Side-chain swaps in a minibinder for a carrier domain

The target is a carrier domain-containing protein from an Anaerolineae bacterium.

Target sequence: MTLWIPDHTGMTSYDEPFAITYVTFTEYDMSPIPKYDPPRDAVETQIATIWAQKLGAPQVGIHDGFTDLGGHSVQAAELVAQIAAQFGLRNVNQELLRLGTVADQAAFIKTQLPR

Starting binder: PSPIVFFVRMMEAEGGHDEHLRVLYRFIVENDIVRLTEEERRVLEDLASRFDTENARRLRELVRRLAA

Modelled complex:
């Protein structure tokens, strides 16, 4: 609770001076801010949570690349095993391993779930 | 490409280390892989050939058993 909520209303305040990293990024980089695509359903949410925990990332967009987030081969093996366990699936680790985003893994997992 | 080929390529991009051979061995065993394609065999043997370690010997032996 007491999070460091600054006492600025309207903050994250688009109105406040550099209170916001976004303003700094835009002014100085001239490139678009990296796009965050949040999870769109429960399967994507669960997979993104597992990625964030394994990679130590604060958030994972559904189109972020595993290696672009700093993932490497040993983590990939652990990650796919955890995803398979989360959904109670067997024999999916090989296919999950070569799918490089949360969105792709979620799409595959949805084909494997009863419905 | 095959998931094993993809995995070996990722390990090669990381420099190809002896620990990767141990991880590959466990991946093959834990996922009940009972056959390897020619391409899978070749990439596993190429990576293992860089080492004269117990991990490399175990992986080569496993690959030999699974090759038709």

Every structure and binding outcome here is a computer prediction, and none has been measured.

Design 1. With the starting binder as the baseline, do its swaps P3->L and E14->D leave predicted binding increased, decreased or unchanged? Result: Decreased, by a wide margin. In the binder's first helix, P3 rests against target Q94 and R98, while E14 lies against target H72 and hydrogen-bonds to the side chain and backbone of target S73. Aspartate keeps the charge but may be too short for those bonds. The variant cannot be placed reliably on the target, and neither swap is kept.

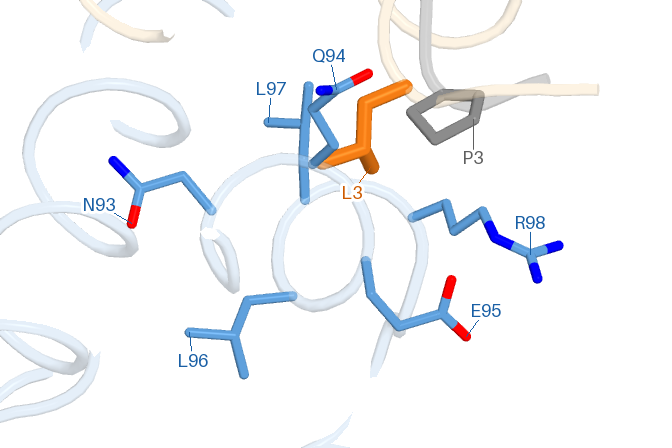
P3->L overlaid on the baseline's pose near target Q94, L97 and R98, with the old side chain gray, the new one orange and target residues blue. The close-ups each come from a single predicted structure, whose polar contacts are dashed; a bond that most other predictions lack is treated as absent in the text.

Design 2. Which label fits the predicted effect of P1->V and D32->W: beneficial, detrimental or neutral? Result: Detrimental. Both are binder loop residues, with P1 just grazing target R98 and D32 grazing target R90. Tryptophan removes a negative charge near an arginine, which may matter, but such faint contacts explain little. The new pose is uncertain, and the baseline stands.

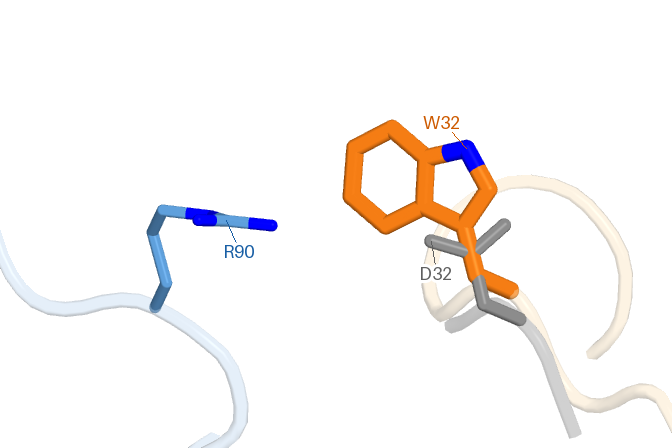
D32->W beside target R90.

Design 3. Should I expect F7->Y and F27->M to boost binding? Result: No, expect a steep decline. Binder F7 meets target S73 and L97, and F27, in the second helix, meets target Q94 and L97. An added hydroxyl and a flexible chain in place of a ring may each suit this greasy contact less well. No dependable pose emerges, and both swaps are dropped.

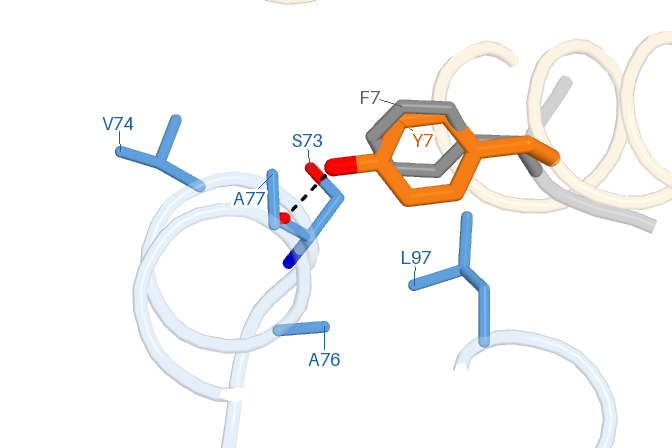
F7->Y near target S73, A77 and L97.

Design 4. Can you tell me whether E14->R and I33->S damage the modelled interface? Result: Yes, binding likely suffers badly. Arginine reverses the charge of the binder residue that accepts hydrogen bonds from target S73. Serine removes much of the loop side chain that leans on target Q94. Either could account for the poorly defined complex, and the baseline is unchanged.

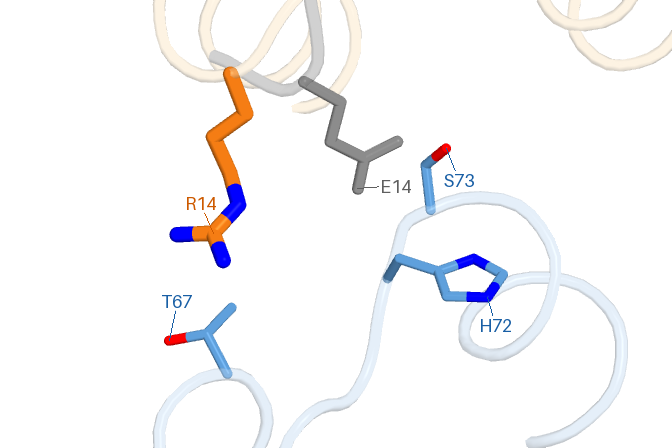
E14->R overlaid on the baseline's pose beside target T67, H72 and S73.

Design 5. Is the set P1->Y, M10->T and N31->L a predicted upgrade over the baseline? Result: No, it's a major downgrade. Binder M10 reaches target S73, and threonine is shorter and less suited to a helix. Binder N31 hydrogen-bonds to target N93, which a leucine side chain cannot do. Tyrosine also adds bulk near target R98. Without a trustworthy pose the causes stay entangled, and all three are discarded.

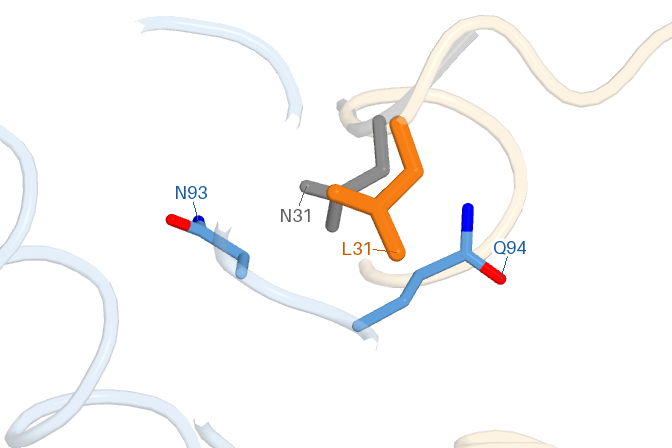
N31->L overlaid on the baseline's pose beside target N93 and Q94.

Design 6. Is predicted binding increased, decreased or unchanged by F6->Y, F7->V and I33->M? Result: Decreased. Binder F6 covers target L97 and R98, F7 also touches L97, and I33 meets target Q94. Valine may be too short to fill the space at position 7, and tyrosine makes position 6 more polar. The new contacts cannot be read with confidence, and the baseline stays.

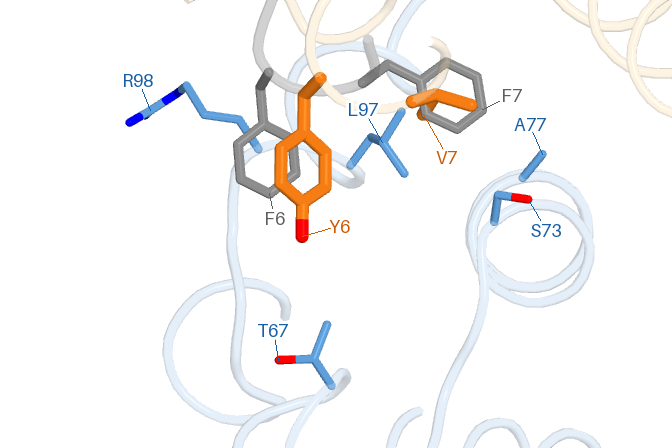
F7->V and F6->Y near target S73, L97 and R98.

Design 7. Are F6->L and F7->L predicted to be beneficial, detrimental or neutral? Result: Beneficial. Binder L7 keeps the contacts with target S73 and L97, while L6 keeps L97 but lets go of R98. Binder P3, M10 and V23 gain contacts with target L97, H72 and V74 respectively, although binder H20 loses its hydrogen bond to target S73. Leucine is hydrophobic, favors helices and is smaller than phenylalanine, so the pair may let the binder settle closer. This becomes the baseline.

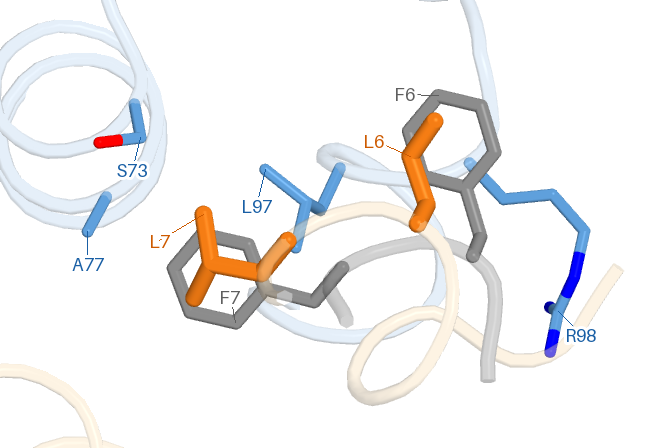
F7->L and F6->L near target S73, A77, L97 and R98.

Design 8. Should I expect a boost in binding from P3->R, E14->Q and I33->F? Result: No, expect a sharp decline. Binder P3 now touches target Q94, L97 and R98, so arginine would put a long, positive side chain beside another. Glutamine removes the charge facing target S73, and phenylalanine adds bulk by target Q94. Any of these could explain why the binder finds no clear placement. None is retained.

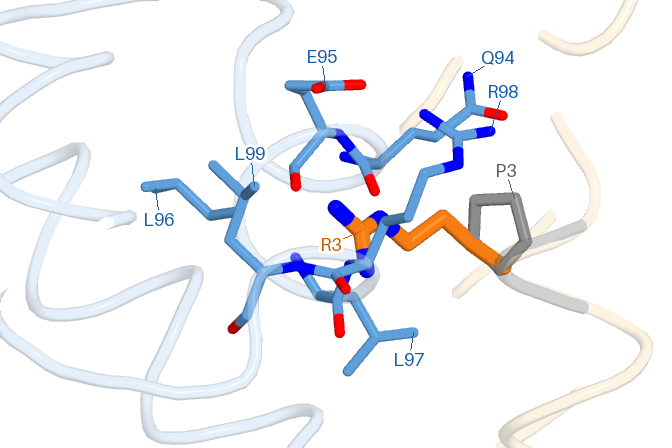
P3->R overlaid on the baseline's pose near target Q94, L97 and R98.

Design 9. Could you say whether L7->I and E14->N harm the modelled interface? Result: Yes, binding likely suffers greatly. Isoleucine branches closer to the backbone than leucine and may fit differently between target S73 and L97. Asparagine is neutral and shorter than glutamate, so the hydrogen bonds to S73 are at risk. The pose becomes unreliable, and the baseline keeps L7 and E14.

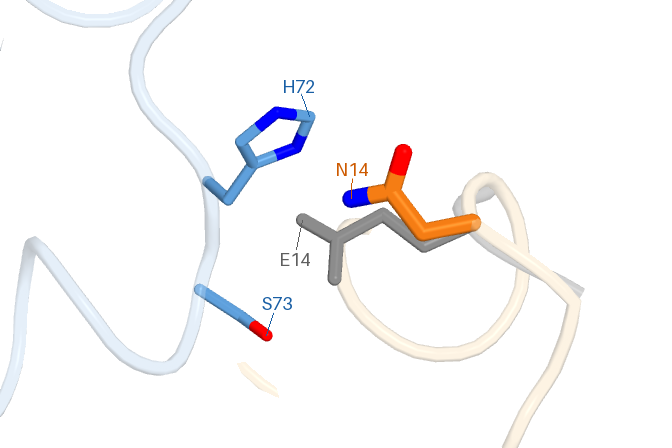
E14->N overlaid on the baseline's pose beside target H72 and S73.

Design 10. Are E14->N and I33->N a predicted upgrade on the baseline? Result: No, they're a large downgrade. Binder E14 again gives up reach and charge at target S73, and the residue against target Q94 turns small and polar. No convincing complex forms, and both swaps are set aside. Two poor outcomes with different partner swaps cast suspicion on N14, though it is never tested alone.

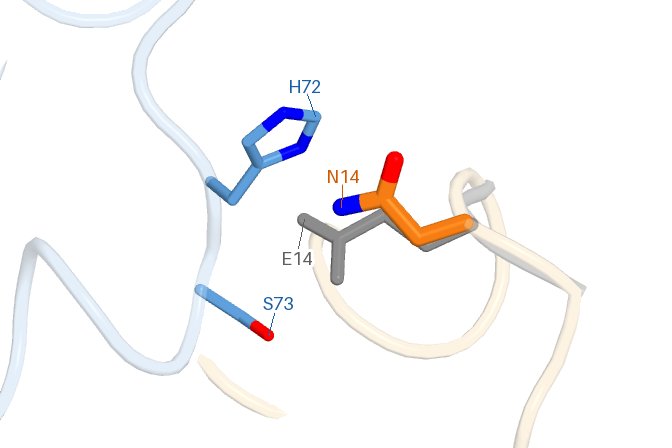
E14->N overlaid on the baseline's pose, with target H72 and S73 drawn.

Design 11. Do P1->Y and M11->T leave predicted binding increased, decreased or unchanged? Result: Decreased, and strongly. In this baseline, binder P1 hydrogen-bonds to target R98 through its backbone, which tyrosine could in principle also do. Binder M11 lies against target S73, and the shorter threonine may fail to reach it. The model offers no firm pose to settle the matter, so the baseline remains.

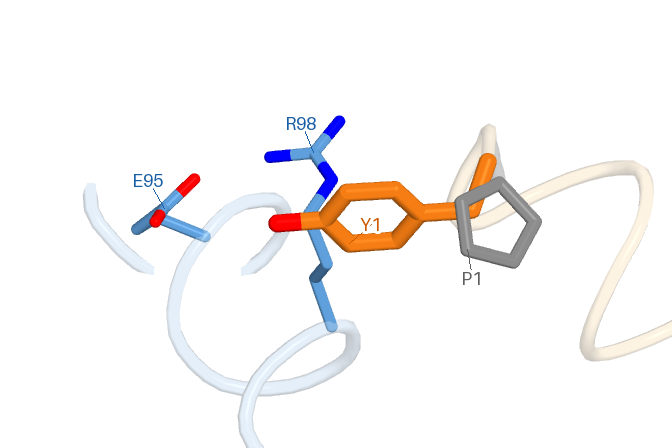
P1->Y overlaid on the baseline's pose beside target E95 and R98.

Design 12. Which label suits P3->G, R26->H and N55->D in the predictions: beneficial, detrimental or neutral? Result: Beneficial, by a lot. Binder P3 had rested on target Q94, L97 and R98. Now G3 and its neighbor I4 both make backbone hydrogen bonds to Q94, and binder L6 gains contact with R98. Glycine has the backbone NH that proline lacks and leaves room for a close approach, which plausibly explains the gain. Positions 26 and 55, in the second and fourth helices, make no lasting target contact before or after, but could contribute indirectly. All three enter the baseline.

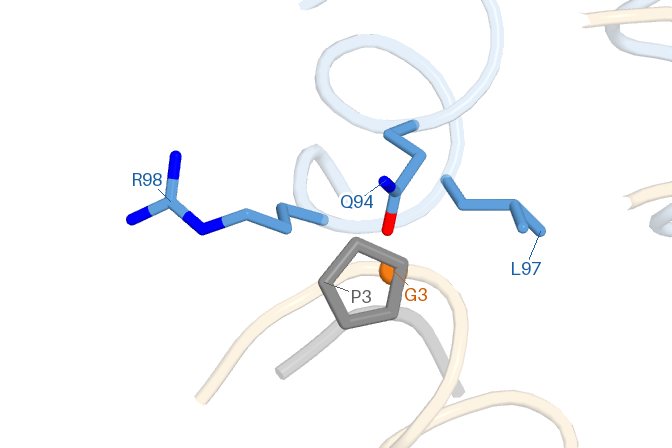
P3->G near target Q94, L97 and R98.

Design 13. Should I expect M10->L and E14->W to strengthen binding? Result: No, expect a heavy decline. Binder M10 nestles against target F66, H72 and S73, where a branched leucine may fit less easily. Tryptophan is bulky and cannot accept hydrogen bonds from S73 as glutamate does. The binder's position is left unresolved, and neither swap goes forward.

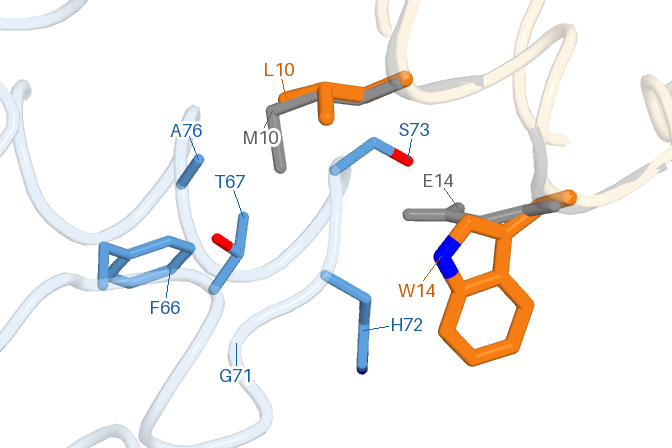
E14->W and M10->L overlaid on the baseline's pose near target F66, H72 and S73.

Design 14. Can you tell me whether I33->K and S49->R damage the modelled interface? Result: No, they likely benefit binding. Binder K33 only brushes target Q94, where isoleucine sat firmly, and position 49, in the third helix, has no persistent target contact either way. Binder D32 gains a backbone hydrogen bond to target N91, while binder N31 loosens from target N93. The loop may have shifted favorably, though the contacts cannot assign credit to either swap. Both join the baseline.

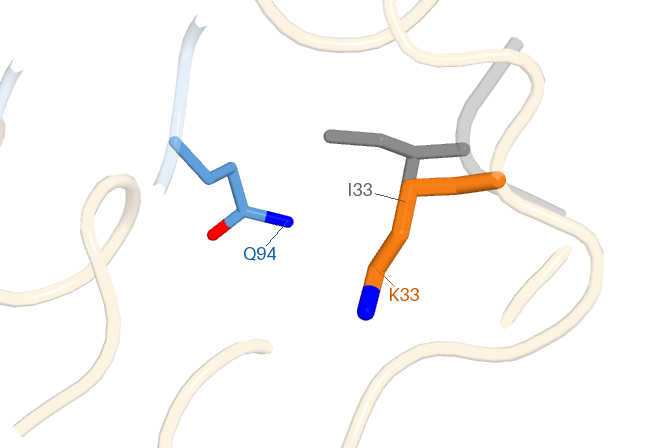
I33->K beside target Q94.

Design 15. Is the set L6->G, V23->A and N31->F a predicted upgrade over the baseline? Result: No, it's a severe downgrade. Binder F31 presses against target N91, N93 and Q94, which asparagine only skimmed, and A23 still meets target V74. Binder E19 and F27 even gain contacts with target V74 and V80 respectively. However, G6 loses target R98, binder L7 loses target A77, and the G3 hydrogen bond to Q94 disappears. Glycine may loosen the first helix, costing more than the new contacts supply. The baseline holds.

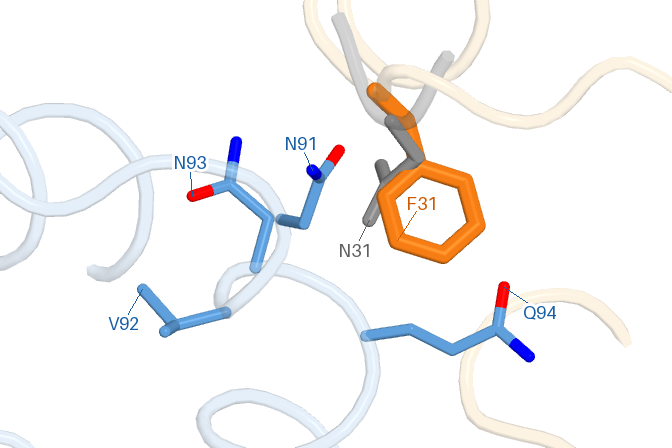
N31->F near target N91, V92, N93 and Q94.

Design 16. Is predicted binding increased, decreased or unchanged by M11->Y and F27->H? Result: Decreased, substantially. Binder F27 spans target N93, Q94 and L97, and the smaller, polar histidine is probably a poorer partner for that leucine. Tyrosine puts a rigid ring where flexible M11 meets target S73. There is no credible pose, and both swaps are left behind.

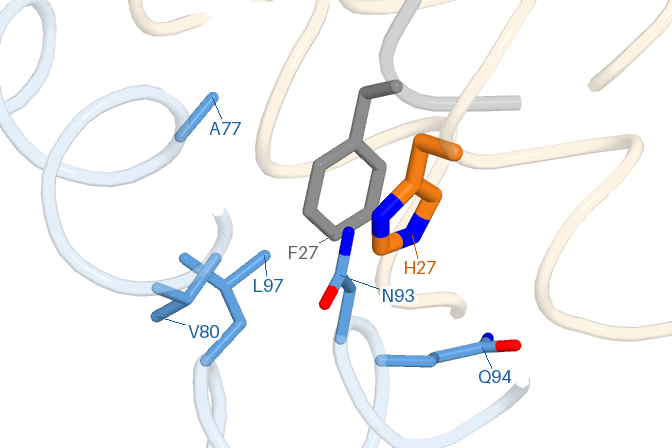
F27->H near target N93, Q94 and L97.

Design 17. Are G3->P and D32->N predicted to be beneficial, detrimental or neutral? Result: Detrimental, and markedly so. Binder P3 still touches target Q94, but the backbone hydrogen bonds from positions 3 and 4 vanish, as does I4's packing there. Binder D32 had a salt bridge to target R90 and both a backbone hydrogen bond and packing with target N91, whereas neutral N32 merely grazes R90. Both losses probably count, and the baseline keeps G3 and D32.

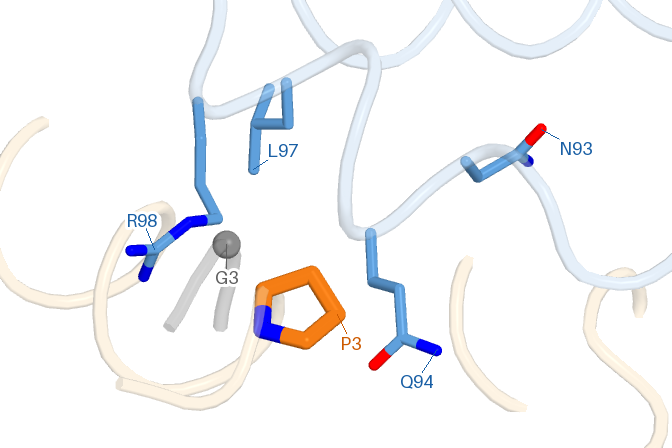
G3->P near target N93, Q94, L97 and R98.

Design 18. Should I expect M11->Y, F27->Y and K33->M to boost binding? Result: No, expect a large decline. Tyrosine again brings bulk to target S73, while Y27 adds a hydroxyl to the ring lying over target N93, Q94 and L97. Methionine removes a charge at the fringe of target Q94. With no well-defined pose, Y11 is a suspect shared with design 16, but no more than that. The baseline is retained.

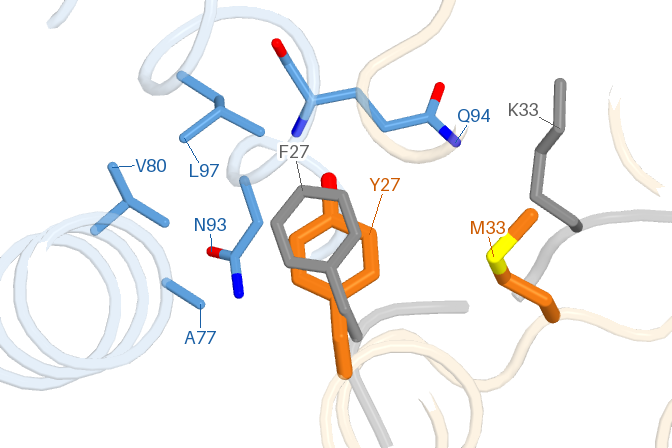
F27->Y and K33->M near target N93, Q94 and L97.

The best overall is design 14, predicted to bind far better than the starting binder, with a confidently modelled interface. It carries P3->G, F6->L, F7->L, R26->H, I33->K, S49->R and N55->D.

Final binder: PSGIVLLVRMMEAEGGHDEHLRVLYHFIVENDKVRLTEEERRVLEDLARRFDTEDARRLRELVRRLAA

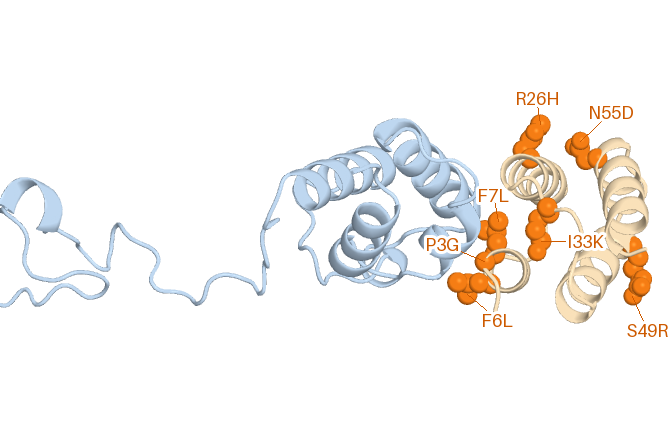
The final complex, with the target pale blue, the binder pale orange and the side chains that differ from the start shown as orange spheres.

What does this target want from a binder? Since swaps always come in groups, each preference is an inference. The predictions favor a first helix that starts close to target Q94, with glycine at binder position 3 allowing backbone hydrogen bonds from positions 3 and 4. They favor leucines at 6 and 7, the first against target R98 and the second against target S73, A77 and L97.

Around target H72 and S73, they favor flexible methionines at binder positions 10 and 11 and a hydrogen-bonding glutamate at 14, with binder H20 also bonding to S73. In the second helix, binder V23 meets target V74, E30 hydrogen-bonds to target N93, and phenylalanine is preferred at 27, over target L97. The following loop is best served by aspartate at 32, paired with target R90, and accommodates lysine at 33.

The predictions argue against replacing binder E14 or F27, putting proline or a large side chain at 3, using glycine at 6, placing threonine or tyrosine at 11, and removing the negative charge at 32.